How does an antibody grip a surface that is crowded with negative charge and offers only scattered nonpolar footholds? That is the problem posed by this site on a DUF2283 domain-containing protein from the PVC group of bacteria, where aspartates and glutamates on strands and loops lie among isoleucines, leucines and a valine. Burying a carboxylate strips away its water, so it usually needs a well-placed partner.

Target sequence: MKVIYDKETDTLSIILRPGKVAESDEIRDGLIFDYDKSGRVLSIELLDASEQVKGPQSVEFALAGSE

Starting antibody Fv: VH: QVQLVQSGAEVKKPGASVKVSCKASGYTFTWHLIHWVRQAPGQGLEWMGWIRPNSGRTNFAQIFQGRVTLTRDTSISTAYMDLNRLKSDDTAVYYCARGFRNIDQPNGRTMDVWGAGTTVTVSS VL: DIQMTQSPSSLSASVGDRVTITCQASQDINTYLNWYQQQPGKAPKLLIYDASTLHTGVPSRFSGSGSGTDFTFTISSLQPEDIGTYYCQQYNSRTTFGGGTKLEIK

Predicted starting complex, target first:
Amino acid sequence: MKVIYDKETDTLSIILRPGKVAESDEIRDGLIFDYDKSGRVLSIELLDASEQVKGPQSVEFALAGSE
Amino acid sequence: QVQLVQSGAEVKKPGASVKVSCKASGYTFTWHLIHWVRQAPGQGLEWMGWIRPNSGRTNFAQIFQGRVTLTRDTSISTAYMDLNRLKSDDTAVYYCARGFRNIDQPNGRTMDVWGAGTTVTVSS
Amino acid sequence: DIQMTQSPSSLSASVGDRVTITCQASQDINTYLNWYQQQPGKAPKLLIYDASTLHTGVPSRFSGSGSGTDFTFTISSLQPEDIGTYYCQQYNSRTTFGGGTKLEIK
Repeated sequence: MKVIYDKETDTLSIILRPGKVAESDEIRDGLIFDYDKSGRVLSIELLDASEQVKGPQSVEFALAGSE
Repeated sequence: QVQLVQSGAEVKKPGASVKVSCKASGYTFTWHLIHWVRQAPGQGLEWMGWIRPNSGRTNFAQIFQGRVTLTRDTSISTAYMDLNRLKSDDTAVYYCARGFRNIDQPNGRTMDVWGAGTTVTVSS
Repeated sequence: DIQMTQSPSSLSASVGDRVTITCQASQDINTYLNWYQQQPGKAPKLLIYDASTLHTGVPSRFSGSGSGTDFTFTISSLQPEDIGTYYCQQYNSRTTFGGGTKLEIK
């Protein structure tokens, strides 16, 4: 899984898996999902990301469960 | 079927302003940047700036800061470039171009579809 | 702005020749470089993005390579329809075009 923030265009992209895009859908203003033929999500793109995400240049990753 | 259709040629005097339109069709206008690039006669390509149609956010080449204004109307899928205080060396073909959107390069600075260009002539 | 120096400014070649065009950036631009073709009287057309990736529908005789500051564009076997001016474009910071290379057929 790859997360890309483009600071100049203010675009956040989450690439879940490689594949050929068969369909794209904007489920909310500026939030675009790309799907393969089987309906699996390949990527998520958030336009103007700093308007919705605080500190889009950093990510916290945690596995939930017993610590 | 993706197209960018630009407004017609303009003849202007020094000191005037010009507004060039770029109507998009065949794709979702708000998903892609629109770039503006000009080319003086016999010269190379010169990037002017881009607009993100979704929010109206813009970015400009430093030499155009303060002279160029980029706007859009999302209801008619049209981008606009206004250049003011025209000089004779602003005589050029002005292109609009769509920012590429691809899973492996989502940044939008690659220009995959171009308009045919609008000739602006500035003469006294 | 990042300056792009494109070489040569013009060249003349025969059908079937291998053609090489170079671009040099004034600073490291990673692989953030595209190549465009502009045929006489037409708008530019995207050929290669991300230094080496062929745009959809572009013939395989076109190729690109390089990273950092030095980039190369190659036509493996020149065809009559390849006439025009070729431009590199950096997009590491804002964007800038190279000065262009005019390609003529002998």

All structures and binding effects here come from calculation, not experiment. Residues are numbered sequentially along each chain, without an antibody numbering scheme. The heavy chain supplies most of the starting interface, and each variant is compared with the working design, the best one so far.

The first mutation is heavy I103V, in CDR-H3, where the isoleucine rests on target Val21, Leu42 and Ser43. Predicted binding is essentially unchanged, and the isoleucine stays. Valine, one carbon shorter, only grazes those residues along with target Ile15 and Gly19, so the patch seems to tolerate a looser nonpolar fit.

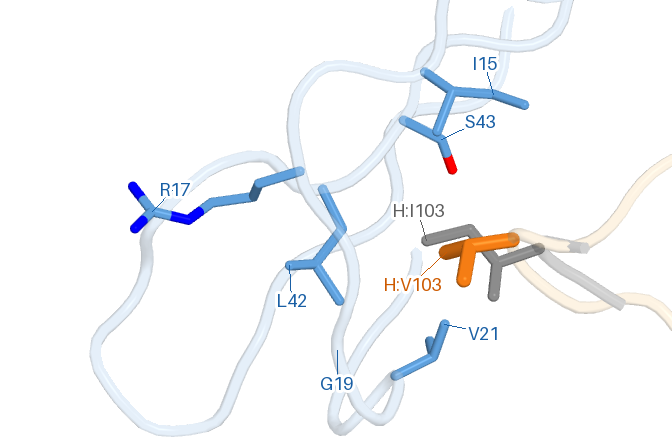
Heavy I103V near target Ile15, Val21, Leu42 and Ser43, with the old side chain gray, the new one orange and the target blue. Each close-up shows one of several predicted models, with close polar atoms joined by dashes; some don't hold up in repeat predictions, and the text doesn't count them.

Next, heavy D104E in CDR-H3 is paired with light N92K in CDR-L3. The aspartate has no steady contact, and the asparagine brushes target Glu8. The pair is computed to be favorable and enters the working design. Heavy Glu104 lightly touches target Lys2 and Ile15, while light Lys92 still only brushes Glu8. Each new charge is near an opposite one, which may help, but no salt bridge appears and neither mutation can be credited alone.

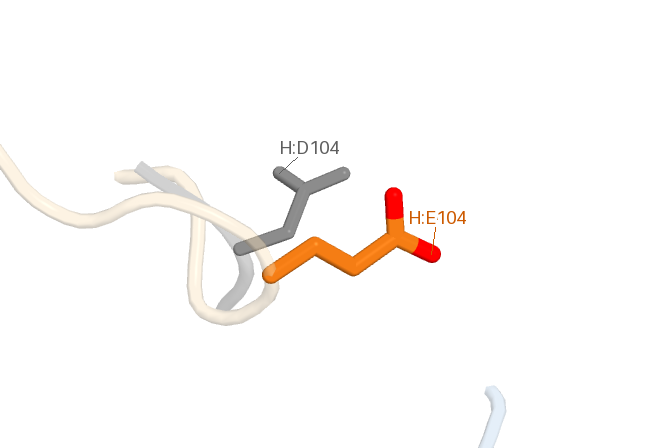
Heavy D104E, with no target residue close enough to be drawn.

Heavy W31R and N107H are then tried together. Trp31, in CDR-H1, lies against target Ser24, Glu26 and Ile32 and hydrogen-bonds to Glu26; Asn107, in CDR-H3, just reaches target Asp6. The result is a large predicted loss. The complex cannot be modelled reliably, so there are no new contacts to show which mutation is responsible.

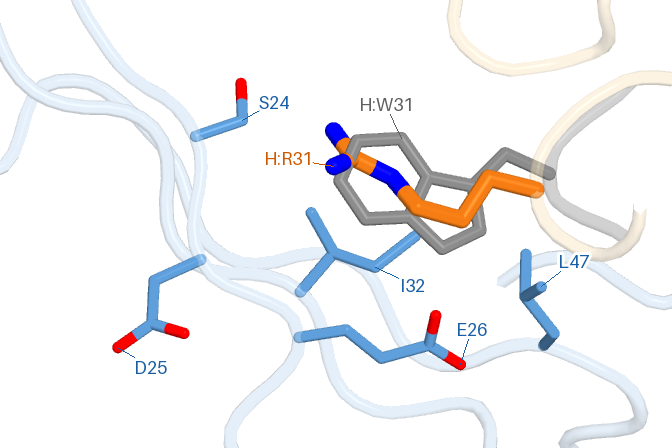
Heavy W31R near target Ser24, Asp25, Glu26, Ile32 and Leu47.

Heavy N59S and light R94L both concern target Glu8, which the CDR-H2 asparagine skims and the CDR-L3 arginine hydrogen-bonds through its backbone. The variant is level by the score and is not kept. Heavy Ser59 makes no steady contact, and heavy Arg52 loses its packing on target Leu47 and its salt bridge to Asp48. Light Leu94 preserves the hydrogen bond, as one might expect of a main-chain interaction.

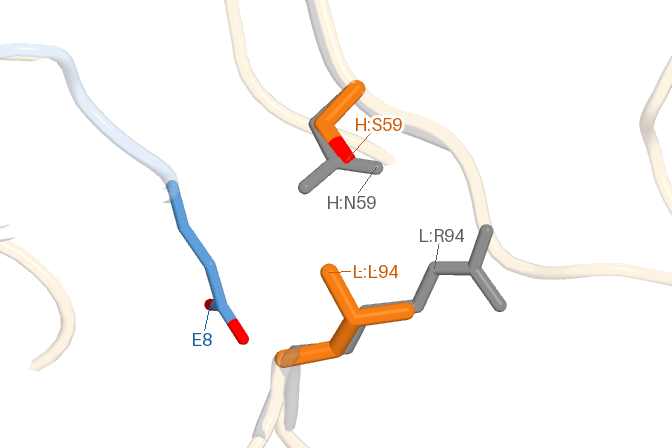
Light R94L and heavy N59S beside target Glu8.

Heavy N107H now comes alone, replacing the asparagine that grazes target Asp6. Predicted binding is much weaker. The histidine packs against Asp6, while heavy Ser55 loses its packing on target Asp48, changes too modest to explain the drop. This mutation could by itself account for the earlier loss with W31R.

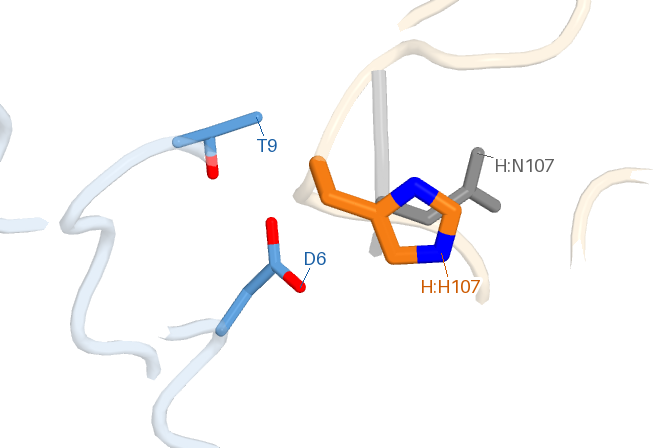
Heavy N107H near target Asp6 and Thr9.

Heavy R52G removes a CDR-H2 side chain that hydrogen-bonds to target Thr11 and the backbone of Thr9, leans on Leu47 and forms a salt bridge with Asp48. It is computed to be strongly unfavorable. Glycine keeps none of these contacts. Heavy Leu33 picks up target Thr9, but heavy Ser55 loses its packing on Asp48, heavy Arg109 its packing on Glu8, and light Arg94 its hydrogen bond to Glu8. The arginine probably helps seat the neighboring loops as well as making its own bonds.

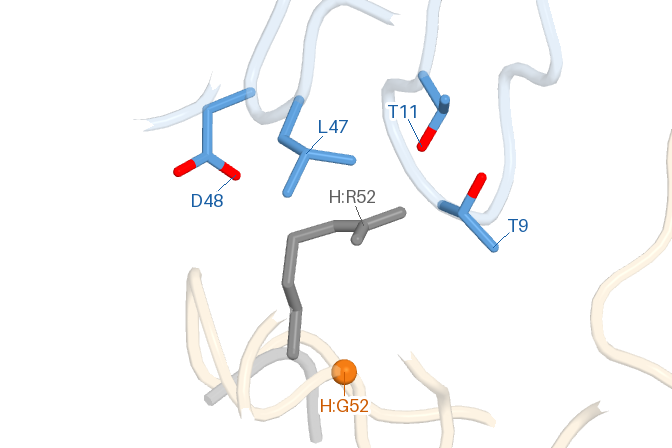
Heavy R52G near target Thr9, Thr11, Leu47 and Asp48.

Heavy N59A and light S93E replace two residues that lightly touch target Glu8. Predicted binding holds about steady, and the working design stands. Neither new residue makes a lasting contact. Light Arg94 gains a salt bridge to Glu8, and heavy Leu33 and Arg57 settle on target Thr9, while heavy Arg52 lets go of the Thr9 backbone, Leu47 and Asp48. These shifts may roughly cancel.

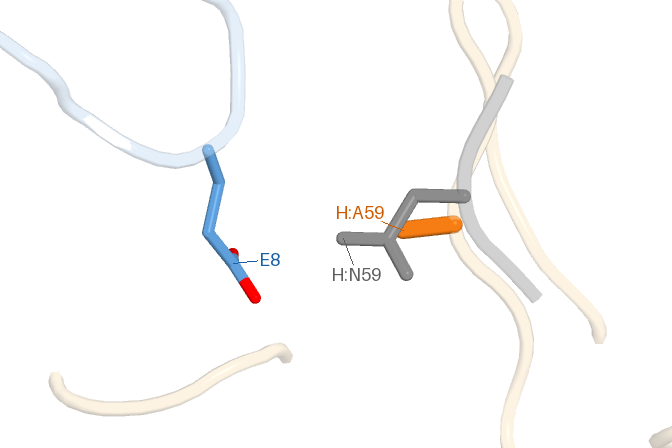
Heavy N59A beside target Glu8.

Back in CDR-H3, heavy I103Q is combined with P106T. In the working design the isoleucine covers target Val21, Asp34, Leu42 and Ser43, and the proline sits on Ile4, Ser13 and Ile15. This variant is inferior by the score. Heavy Gln103 packs on Ile15 and hydrogen-bonds to the backbone of target Arg17 and Leu42, while heavy Thr106 only skims Ile4, Asp6 and Ser13. The new bonds apparently do not repay the lost packing, and the loop may also miss proline's rigidity.

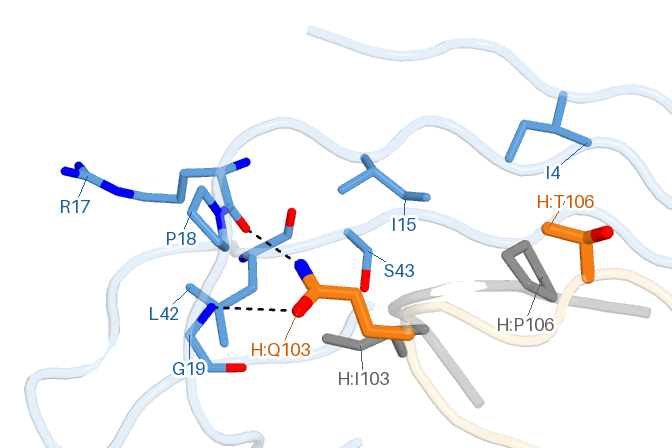
Heavy I103Q and P106T near target Ile4, Ile15, Arg17, Leu42 and Ser43.

Heavy N107T and light S93K alter residues in glancing contact with target Asp6 and Glu8, respectively. Together they are expected to hurt binding. The threonine brushes Asp6 and Thr9, and the lysine brushes Glu8 without forming a salt bridge. Such faint contacts leave the loss unexplained.

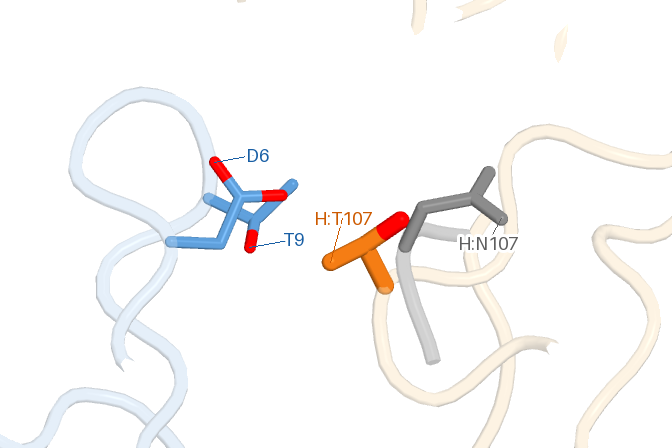
Heavy N107T near target Asp6 and Thr9.

Heavy W31R returns with heavy N54R. The tryptophan lies on target Ser24, Glu26 and Ile32, and the CDR-H2 asparagine packs on Leu47 and hydrogen-bonds to Asp48. Predicted binding is weaker. Heavy Arg31 keeps Ile32 and forms a salt bridge with Glu26 but leaves Ser24. Heavy Arg54 packs on target Asp29, Gly30 and Leu47 and pairs with Asp29, Asp48 and Glu51. Heavy Arg57, meanwhile, trades its salt bridge with target Asp10 for a hydrogen bond to the Glu8 backbone. The added ion pairs may not cover the cost of desolvating flexible charges and giving up the indole ring.

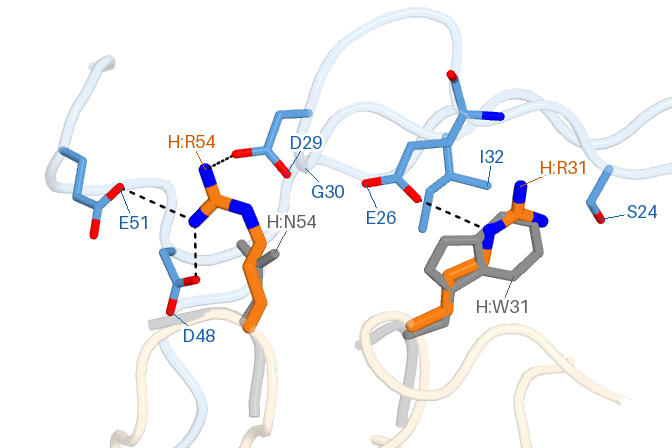
Heavy W31R and N54R near target Ser24, Glu26, Asp29, Ile32, Asp48 and Glu51.

Heavy R109Y changes the CDR-H3 arginine that forms salt bridges with target Asp6 and Glu8 and also packs on Glu8. It is computed to be highly unfavorable, and no trustworthy binding mode emerges. A neutral phenol probably cannot satisfy two neighboring carboxylates as the positive guanidinium does.

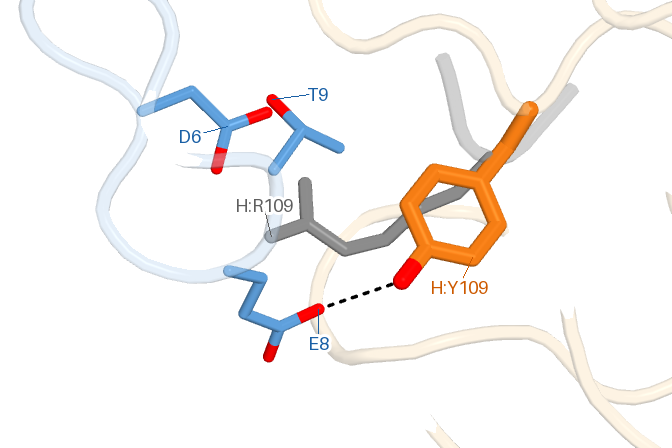
Heavy R109Y near target Asp6, Glu8 and Thr9.

The same mutation is then joined by heavy W31F, altering both the arginine on target Asp6 and Glu8 and the tryptophan on Ser24, Glu26 and Ile32. Predicted binding is again far weaker, with the placement of the antibody uncertain. Since R109Y does this alone, we learn little about the phenylalanine.

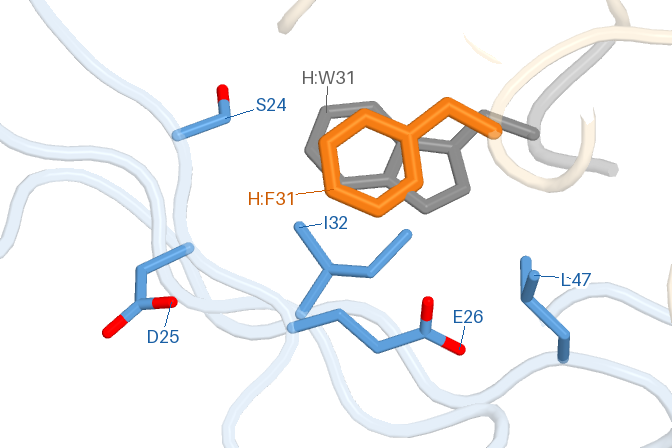
Heavy W31F near target Ser24, Asp25, Glu26, Ile32 and Leu47.

Heavy R57F and R101K come next. Arg57, in CDR-H2, packs on target Asp10 and pairs with Asp10 and Asp48; Arg101, in CDR-H3, rests on Ile32 and pairs with Asp34 and Glu45. The variant is greatly inferior by the score and gives no dependable model. Phenylalanine removes a charge, and lysine lacks arginine's broad array of hydrogen-bond donors, so either could be responsible.

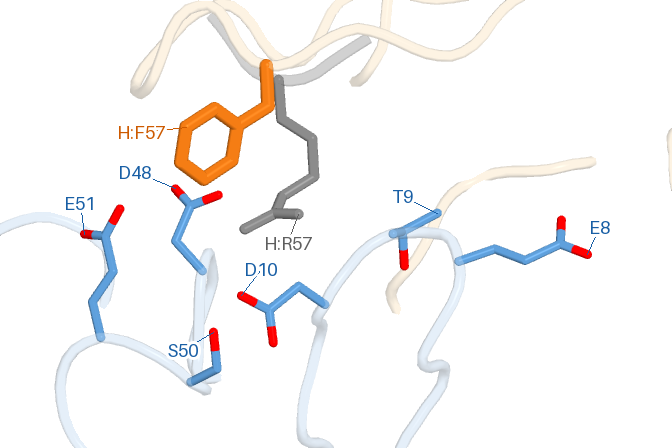
Heavy R57F, superimposed on the earlier design's pose, near target Glu8, Asp10, Asp48 and Glu51.

Heavy N54H is paired with heavy T110A. The asparagine touches target Leu47 and hydrogen-bonds to Asp48, while the CDR-H3 threonine has no steady contact. This is a predicted gain, and both join the working design. The histidine keeps those partners, adds a hydrogen bond to target Asp29 and packs on Gly30; the alanine stays out of contact. Heavy Leu33 and Arg57 gain target Thr9, while heavy Arg52 gives up the Thr9 backbone, Leu47 and Asp48. A compact ring spanning two aspartates is a plausible cause, though the alanine could act through loop shape.

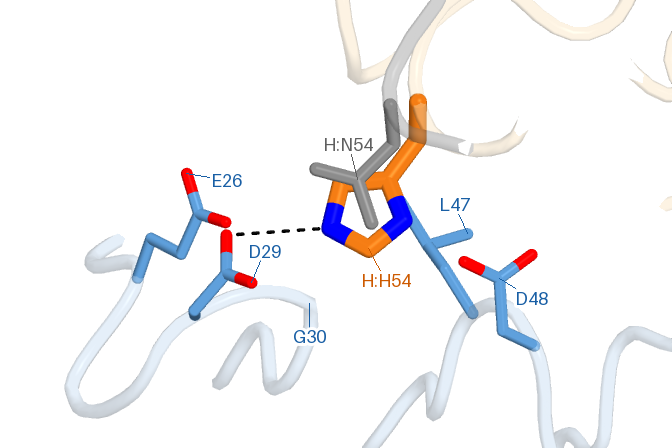
Heavy N54H near target Glu26, Asp29, Gly30, Leu47 and Asp48.

Heavy N107H is tried on this updated design, where the asparagine still just grazes target Asp6. This time predicted binding is stronger, and the mutation is kept. The histidine packs on Asp6 as it did before, so that contact does not explain the reversal. The backgrounds differ only by heavy N54H and T110A; perhaps the nearby alanine lets CDR-H3 accommodate the ring, but that is untested.

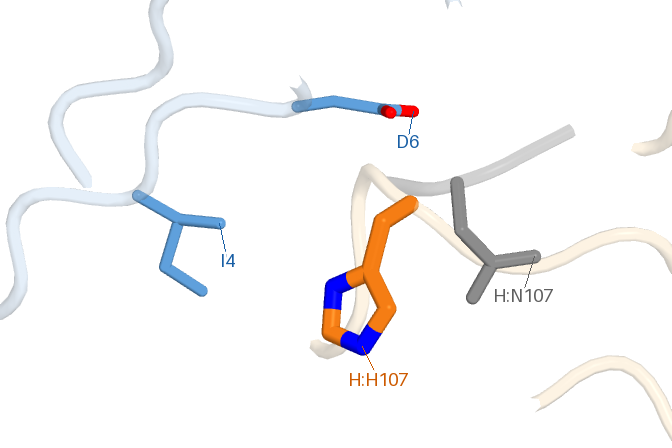
Heavy N107H near target Ile4 and Asp6.

That variant is the best overall, carrying heavy N54H, D104E, N107H and T110A with light N92K. Its predicted binding is much stronger than that of the starting antibody, and its interface is modelled with confidence.

Final design: VH: QVQLVQSGAEVKKPGASVKVSCKASGYTFTWHLIHWVRQAPGQGLEWMGWIRPHSGRTNFAQIFQGRVTLTRDTSISTAYMDLNRLKSDDTAVYYCARGFRNIEQPHGRAMDVWGAGTTVTVSS VL: DIQMTQSPSSLSASVGDRVTITCQASQDINTYLNWYQQQPGKAPKLLIYDASTLHTGVPSRFSGSGSGTDFTFTISSLQPEDIGTYYCQQYKSRTTFGGGTKLEIK

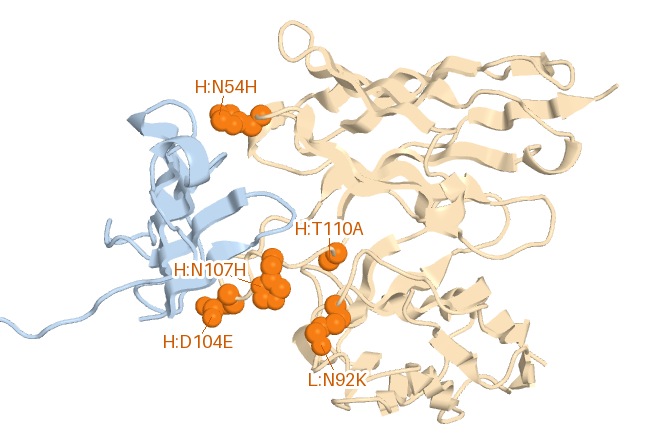
The final complex, with the target pale blue, the antibody pale orange and the side chains that differ from the start as orange spheres.

For this target, the predictions favor arginines at particular heavy-chain positions. The clearest cases are Arg109, pairing with target Asp6 and Glu8, and Arg52, which in the final design hydrogen-bonds to Thr11. Heavy Arg57 on target Asp10 and heavy Arg101 on Asp34 and Glu45 also look worth keeping, though they are only changed together.

Around these, the models favor nonpolar packing: heavy Ile103, or valine, on target Val21 and Leu42, and heavy Pro106 on Ile4 and Ile15. Heavy Trp31 covers target Ser24 to Glu26 and Ile32, and heavy Trp50 covers Glu8 and Thr9, although neither is tested alone. Histidine is favored at heavy 54, facing target Asp29, in company with heavy Ala110, and at heavy 107 only once those two are present. Heavy 59 and light 94 appear permissive.

The predictions argue against removing the anchoring arginines, making heavy 103 and 106 polar together, or adding positive charge simply because the target is acidic.